# Designing a minibinder for a Cyanophyceae SH3 domain-containing protein

The target is an SH3 domain-containing protein from Cyanophyceae: MSRFLLSTTLSTAIFILPTLSLAGGANAQFPQPNGRGDYYSIQTPGTTSSHLVWQVVSSELNCRSRPGSNSRVVRKLFKGDVINLVSRPKIRRDAKGLPWLFVAKEGSLEDIKTRCFVRGNAQFIKPIPYSFSDLKLGSVLNT

The starting minibinder: MKKLSIKEILKIILIIIYNILKIIHIIRAYLAAKFSDDNPFYNKIDEILDYIRGILRYIYRKIYDYLKQ

Predicted starting complex, target first:
């Protein structure tokens, strides 16, 4: 009985703040790298929206204190890590003009507080669809 | 009149947080496309939204873990 009231209320709550742009959980268009793999834009093509969620594709990726391969390594990231652009989510350029992103790994509170720069190149990262699957809401609602 | 158990209340809270996180993401993505990174008001707003996002994900995880124990 309470489960039914909970479901009804939750369905209503879920729809109260409709996702006016939200066809968008499965946006098939992503920022494109140039011919050298560099991401100089984070704009989702055809939208008024920046693409904030990326994933590490290299086995390791150094995350650094400033843009540039000579900057101190703050932490390492690993293949499959989901990273979110934080604070002024814009492309930054190093001294060679190469693009860098200011990110934090999705995860623990310590992860989201640790902010650093990663090289903005397809060798290391890719944009991924916006998804909250790591939160596993469906799994807990079934208990 | 029916009363919700603690676990049912927590599940409602998770759904609310889940949807707030979606809304925060949409807002952050829009503002990042709209404003320059030199805009001090935008920088402050995005800092606040990103902080709230982090806190809400942390709270979500704690409630989730309690429900799954």
């Amino acid at each position: 009985m309470s489960r039914f009231l909970l479901s009804t209320t939750l369905s209503t709550a879920i729809f109260i703040l409709p996702t006016l742009s939200l066809a968008g959980g499965a946006n098939a268009q992503f920022p494109q790298p140039n011919g050298r793999g560099d991401y100089y834009s984070i704009q989702t093509p055809g939208t008024t929206s920046s693409h904030l969620v990326w994933q590490v594709v290299s086995s390791e990726l150094n995350c650094r204190s400033r843009p540039g391969s000579n900057s101190r390594v703050v932490r390492k990231l690993f293949k499959g890590d989901v990273i979110n652009l934080v604070s002024r989510p814009k492309i930054r350029r190093d001294a060679k003009g190469l693009p860098w992103l200011f990110v934090a790994k999705e995860g623990s509170l310590e992860d989201i507080k640790t902010r650093c720069f990663v090289r903005g190149n397809a060798q290391f990262i890719k944009p991924i669809p916006y998804s909250f699957s790591d939160l596993k809401l469906g799994s807990v609602l079934n208990t | 009149m029916k009363k919700l158990s603690i676990k049912e209340i927590l599940k409602i809270i998770l759904i609310i947080i889940y949807n707030i996180l979606k809304i925060i993401h949409i807002i952050r993505a829009y503002l990042a496309a709209k404003f320059s990174d030199d805009n001090p008001f935008y920088n402050k707003i995005d800092e606040i939204l990103d902080y709230i996002r982090g806190i809400l994900r942390y709270i979500y995880r704690k409630i989730y873990d309690y429900l799954k124990q």

All structures and outcomes here are computed predictions, not experimental measurements.

## Contacts along the two helices

The first mutant changes binder Ile15 to Gln, Gly54 to Asn and Tyr58 to His, and is predicted to bind far more weakly than the starting template. Ile15 had rested against target Leu137 and Leu141, and Tyr58 against target Leu109, with Gly54 nearby. Polar replacements probably suit these leucines poorly, but there is no reliable pose to inspect.

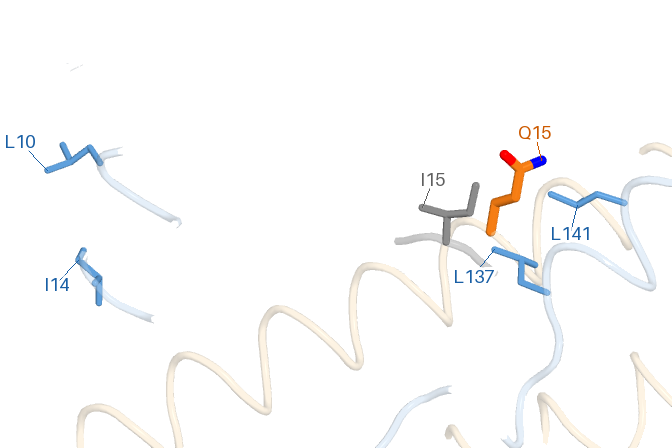
Ile15 to Gln near target Leu137 and Leu141, with the old side chain gray, the new orange and target residues blue. Dashes in these pictures mark polar contacts in a single prediction; the discussion ignores those that don't recur across predictions.

With Lys22 to Phe, Asp46 to Arg and Arg53 to His, the predicted interaction suffers badly. Lys22 had touched target Phe132, and Arg53 had paired with target Glu106. The mutant cannot be placed with confidence, so the cause remains open.

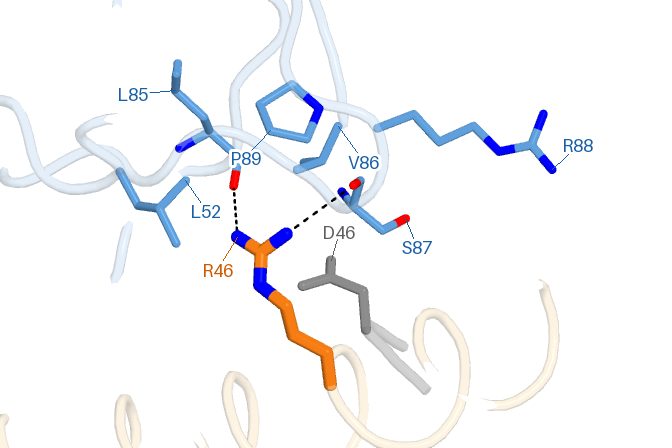
Asp46 to Arg beside target Val86, Ser87, Arg88 and Pro89.

Lys7 to Arg, Ala32 to Ser and Arg53 to His give a mutant expected to bind far better. Ala32 had only grazed the target; Ser32 hydrogen-bonds to its Ser50 and Pro89 backbone, while Arg7 reaches its Thr143. These bonds plausibly outweigh the salt bridge lost at binder position 53. This becomes the template.

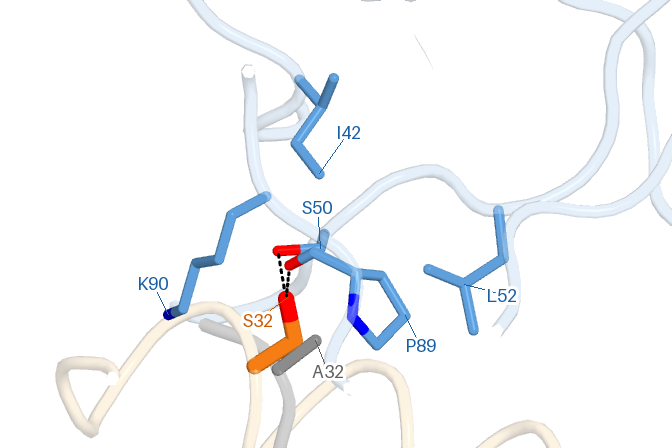
Ala32 to Ser among target Ser50, Pro89 and Lys90.

For Ala29 to His, Asp46 to Glu, Asp50 to Gln and Tyr64 to Ile, the computed verdict is much worse binding. His29 finds target Thr44 and Ser49, but the pose shifts. Lost are the bonds from Asp46 to the target's Arg88 backbone, Asp50 to its Arg115 and Tyr64 to its Ser139, any of which could matter.

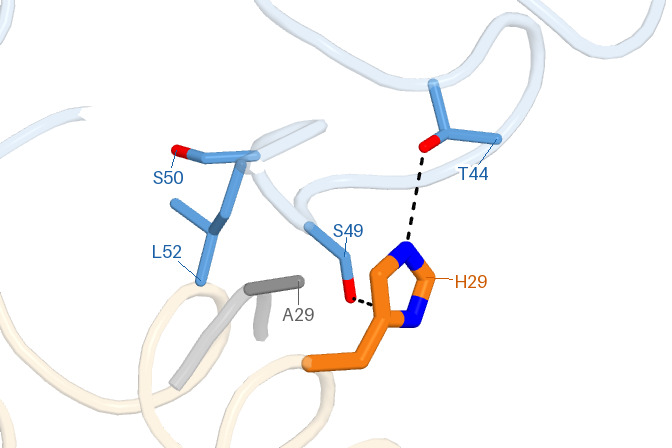
Ala29 to His near target Thr44, Ser49 and Ser50.

Ser32 to Tyr with Ala33 to Glu makes for a far worse predicted binder. The ring lies against target Ile42 and Leu52, and Glu33 pairs with target Lys90, but serine's hydrogen bonds disappear. The added contacts apparently do not compensate.

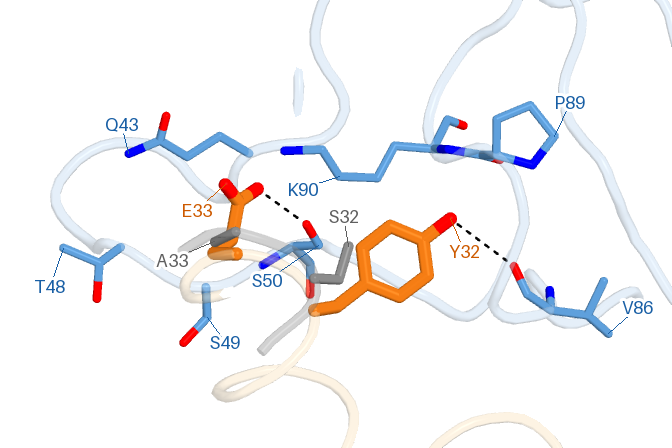
Ser32 to Tyr and Ala33 to Glu near target Ser49, Ser50 and Lys90.

## The middle of the interface

The mutant with Lys22 to His and Glu47 to Asp is a stronger binder than the template in the prediction. His22 touches target Tyr130 as lysine did. Glu47 had no steady partner, whereas the shorter Asp47 forms a salt bridge with target Arg88, the likelier source of the gain. Both changes are kept.

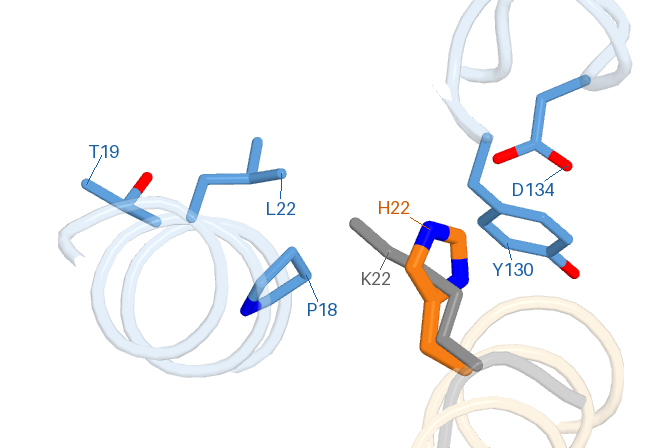
Lys22 to His beside target Tyr130 and Asp134.

With Leu4 to Lys, Asn43 to Val, Asp50 to Leu and Arg57 to Tyr, the modelled interaction benefits. Salt bridges to target Arg115 and Glu106 give way to packing: Leu50 against the target's Asn84 and Val86, and Tyr57 against its Glu106, Gly107 and Leu135. Val43 adds contact with target Ser87, while Lys4 has no partner. Covering this surface may be worth more than pairing its charges. All four changes enter the template.

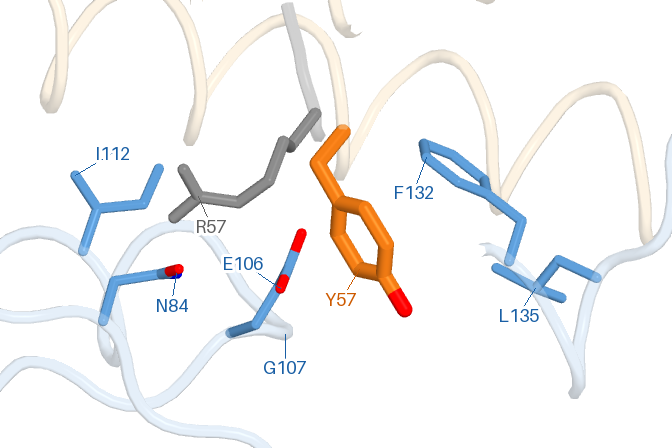
Arg57 to Tyr near target Glu106, Gly107 and Leu135.

## The target's C-terminal stretch and serine-rich loop

The mutant carrying Lys11 to Ile, Ala29 to Leu, Ala33 to Arg and Ile55 to Asn is expected to bind worse. Ile11 still touches target Leu141 but cannot donate lysine's hydrogen bonds to the backbone there and at Thr143. Leu29's new contact with target Leu52 seems insufficient recompense.

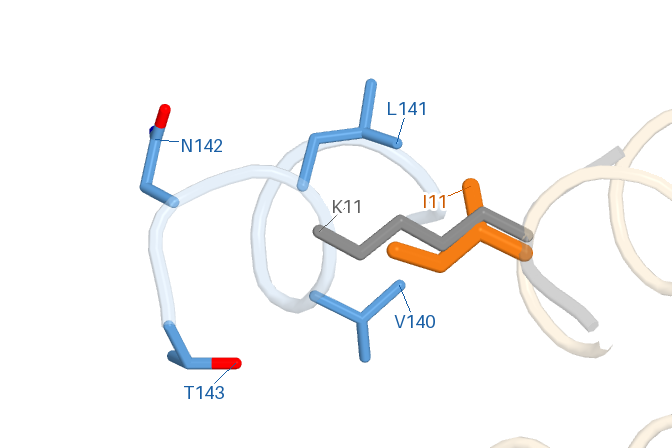
Lys11 to Ile beside target Leu141 and Thr143.

For Tyr18 to Lys and Ser32 to Tyr, the verdict is sharply worsened predicted binding. Lys18 reaches the backbone of target Ser131 but gives up aromatic packing with target Phe132. Tyr32 spreads over more surface while losing serine's bonds to target Ser49 and Ser50. Either loss could be responsible.

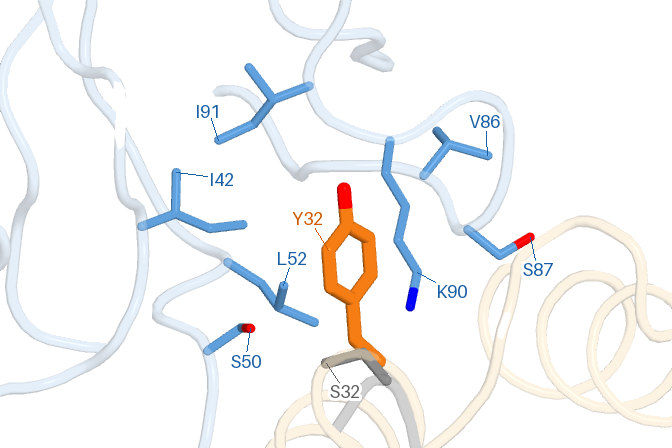
Ser32 to Tyr near target Ile42, Ser50 and Leu52, with the old binder laid onto the new pose.

Ala29 to Val, Val43 to Gln and Tyr64 to Phe leave predicted binding about unchanged, and the template stays. Val29 meets target Leu52, and Gln43 still touches target Arg88. Phe64 keeps the packing against target Leu135, Lys136 and Val140 without the bond to Ser139, suggesting that the hydroxyl is dispensable.

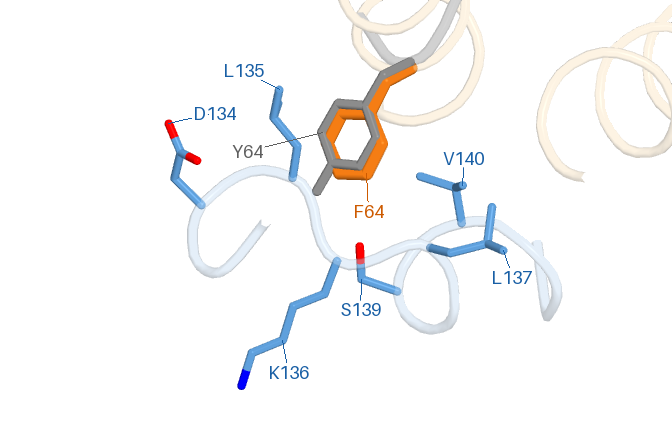
Tyr64 to Phe among target Leu135, Lys136, Ser139 and Val140.

With Asp47 to Thr, Arg61 to Lys and Leu67 to Lys, the mutant is modelled as a far weaker binder than the template. Asp47 had bridged target Arg88 and Arg115, whereas neutral threonine manages only a hydrogen bond to Arg115. The lysines also lose their predecessors' packing against target Leu135 and Val140, so both charge pairing and burial probably suffer.

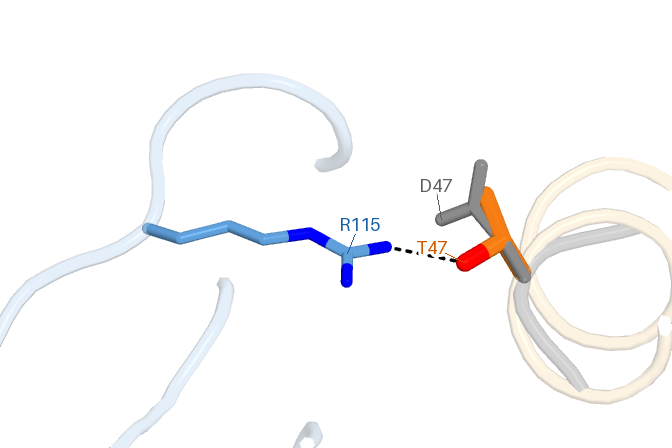
Asp47 to Thr beside target Arg115, with the old binder laid onto the new pose.

When the changes are Arg7 to Tyr, Lys11 to Met and Ser32 to Gln, the computed interaction suffers greatly. Tyr7 and Met11 lose the hydrogen bonds to the target's C-terminal end, and Gln32 keeps the bond to target Ser50 but not Ser49. Packing around target Phe132 also falls away, suggesting a looser hold all along the first helix.

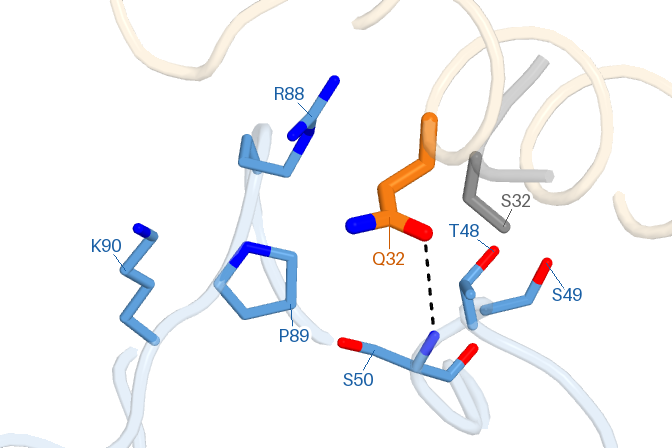
Ser32 to Gln near target Ser49 and Ser50.

## Around target Glu106 and Tyr130, and the flanking contacts

Ser32 to Tyr, Asp47 to Glu, Leu50 to Asp and His53 to Arg make for a far worse binder in the model. Asp50 and Arg53 recover their salt bridges to target Arg115 and Glu106. The likely price is the loss of Asp47's salt bridges, Ser32's loop bonds and a hydrogen bond that His53 makes to target Tyr130 in this template.

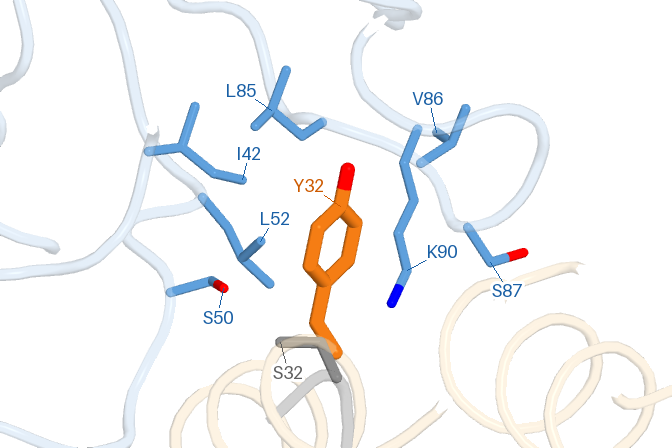
Ser32 to Tyr near target Ser50, Leu52 and Lys90, with the old binder laid onto the new pose.

A mutant with just Ser32 to Tyr and His53 to Arg is also expected to bind far worse. Arg53 again trades target Tyr130 for Glu106, and the backbone bonds from binder Ala29 and Ala33 to target Ser49 and Thr48 vanish. The bulky ring may disturb that loop, although the two changes cannot be separated.

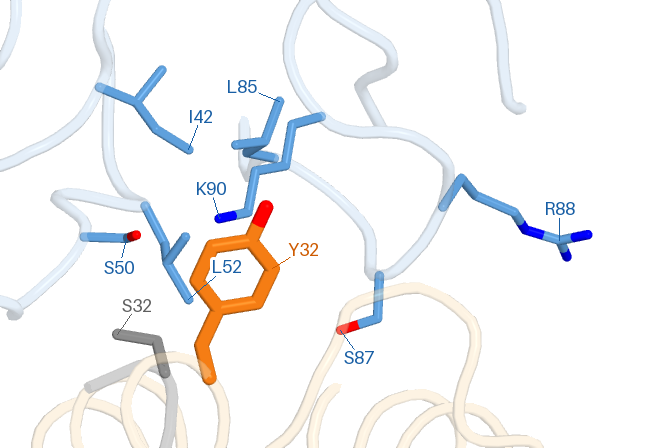
Ser32 to Tyr among target Ser50, Leu52 and Lys90.

For Arg28 to Met, His53 to Asn and Tyr57 to Ser, the predicted verdict is greatly worsened binding. Methionine cannot reproduce Arg28's hydrogen bond to the backbone of target Leu85, and serine offers little of Tyr57's packing surface. With no trustworthy pose, this is inference from the old contacts alone.

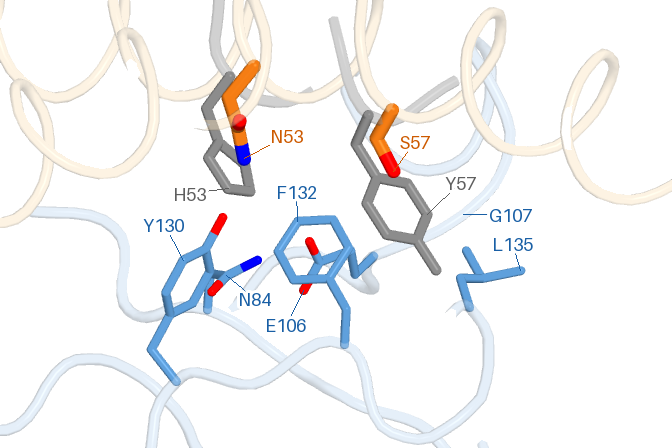
Tyr57 to Ser and His53 to Asn near target Glu106, Tyr130 and Leu135, with the mutant laid onto the template's pose.

The mutant with Lys11 to Tyr and Tyr58 to Leu is predicted to be a weaker binder than the template. Tyr11 lies against target Leu137, Val140 and Leu141 but loses lysine's bonds to the target backbone. Leu58 only brushes target Ser108 and Leu109, where tyrosine had packed. Both losses may contribute.

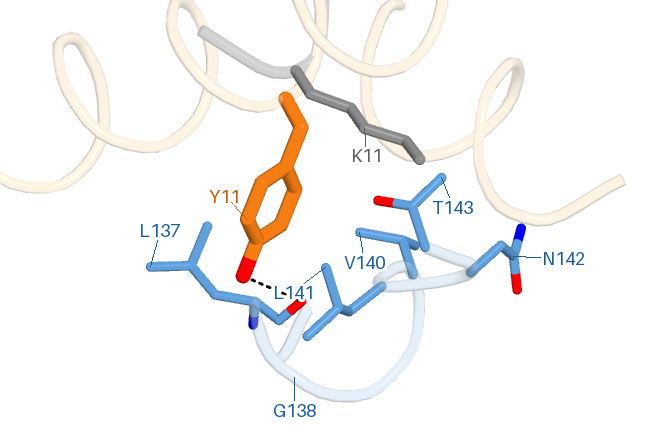
Lys11 to Tyr near target Leu137, Val140 and Leu141.

## The whole interface

The best design is predicted to bind far better than the start. It carries Leu4 to Lys, Lys7 to Arg, Lys22 to His, Ala32 to Ser, Asn43 to Val, Glu47 to Asp, Asp50 to Leu, Arg53 to His and Arg57 to Tyr.

Its sequence: MKKKSIREILKIILIIIYNILHIIHIIRAYLSAKFSDDNPFYVKIDDILLYIHGILYYIYRKIYDYLKQ

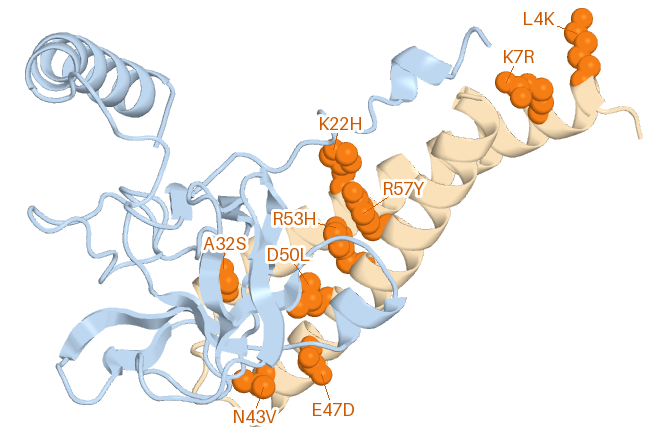
The final complex, with the target pale blue, the binder pale orange and side chains that differ from the start as orange spheres.

Because the changes came in groups, preferences at single positions are inferences. On the binder's first helix, the predictions favor long hydrogen-bond donors at 7 and 11 for the target's C-terminal end, and hydrophobic or aromatic residues at 15 and 18 for its Phe132, Leu137 and Leu141. They also favor Arg28 for the target's Leu85 backbone, and a small polar serine at 32 for its Ser49 and Ser50.

On the second helix, they favor aspartate at 47 for target Arg88 and Arg115, leucine at 50 against target Val86, and histidine at 53 against target Tyr130. Aromatic rings at 57, 58 and 64, with leucine at 67, supply further packing. The predictions argue against bulk at 32, replacing Lys11, making the hydrophobic contacts polar, and gaining a salt bridge at the expense of these packing and hydrogen-bonding partners.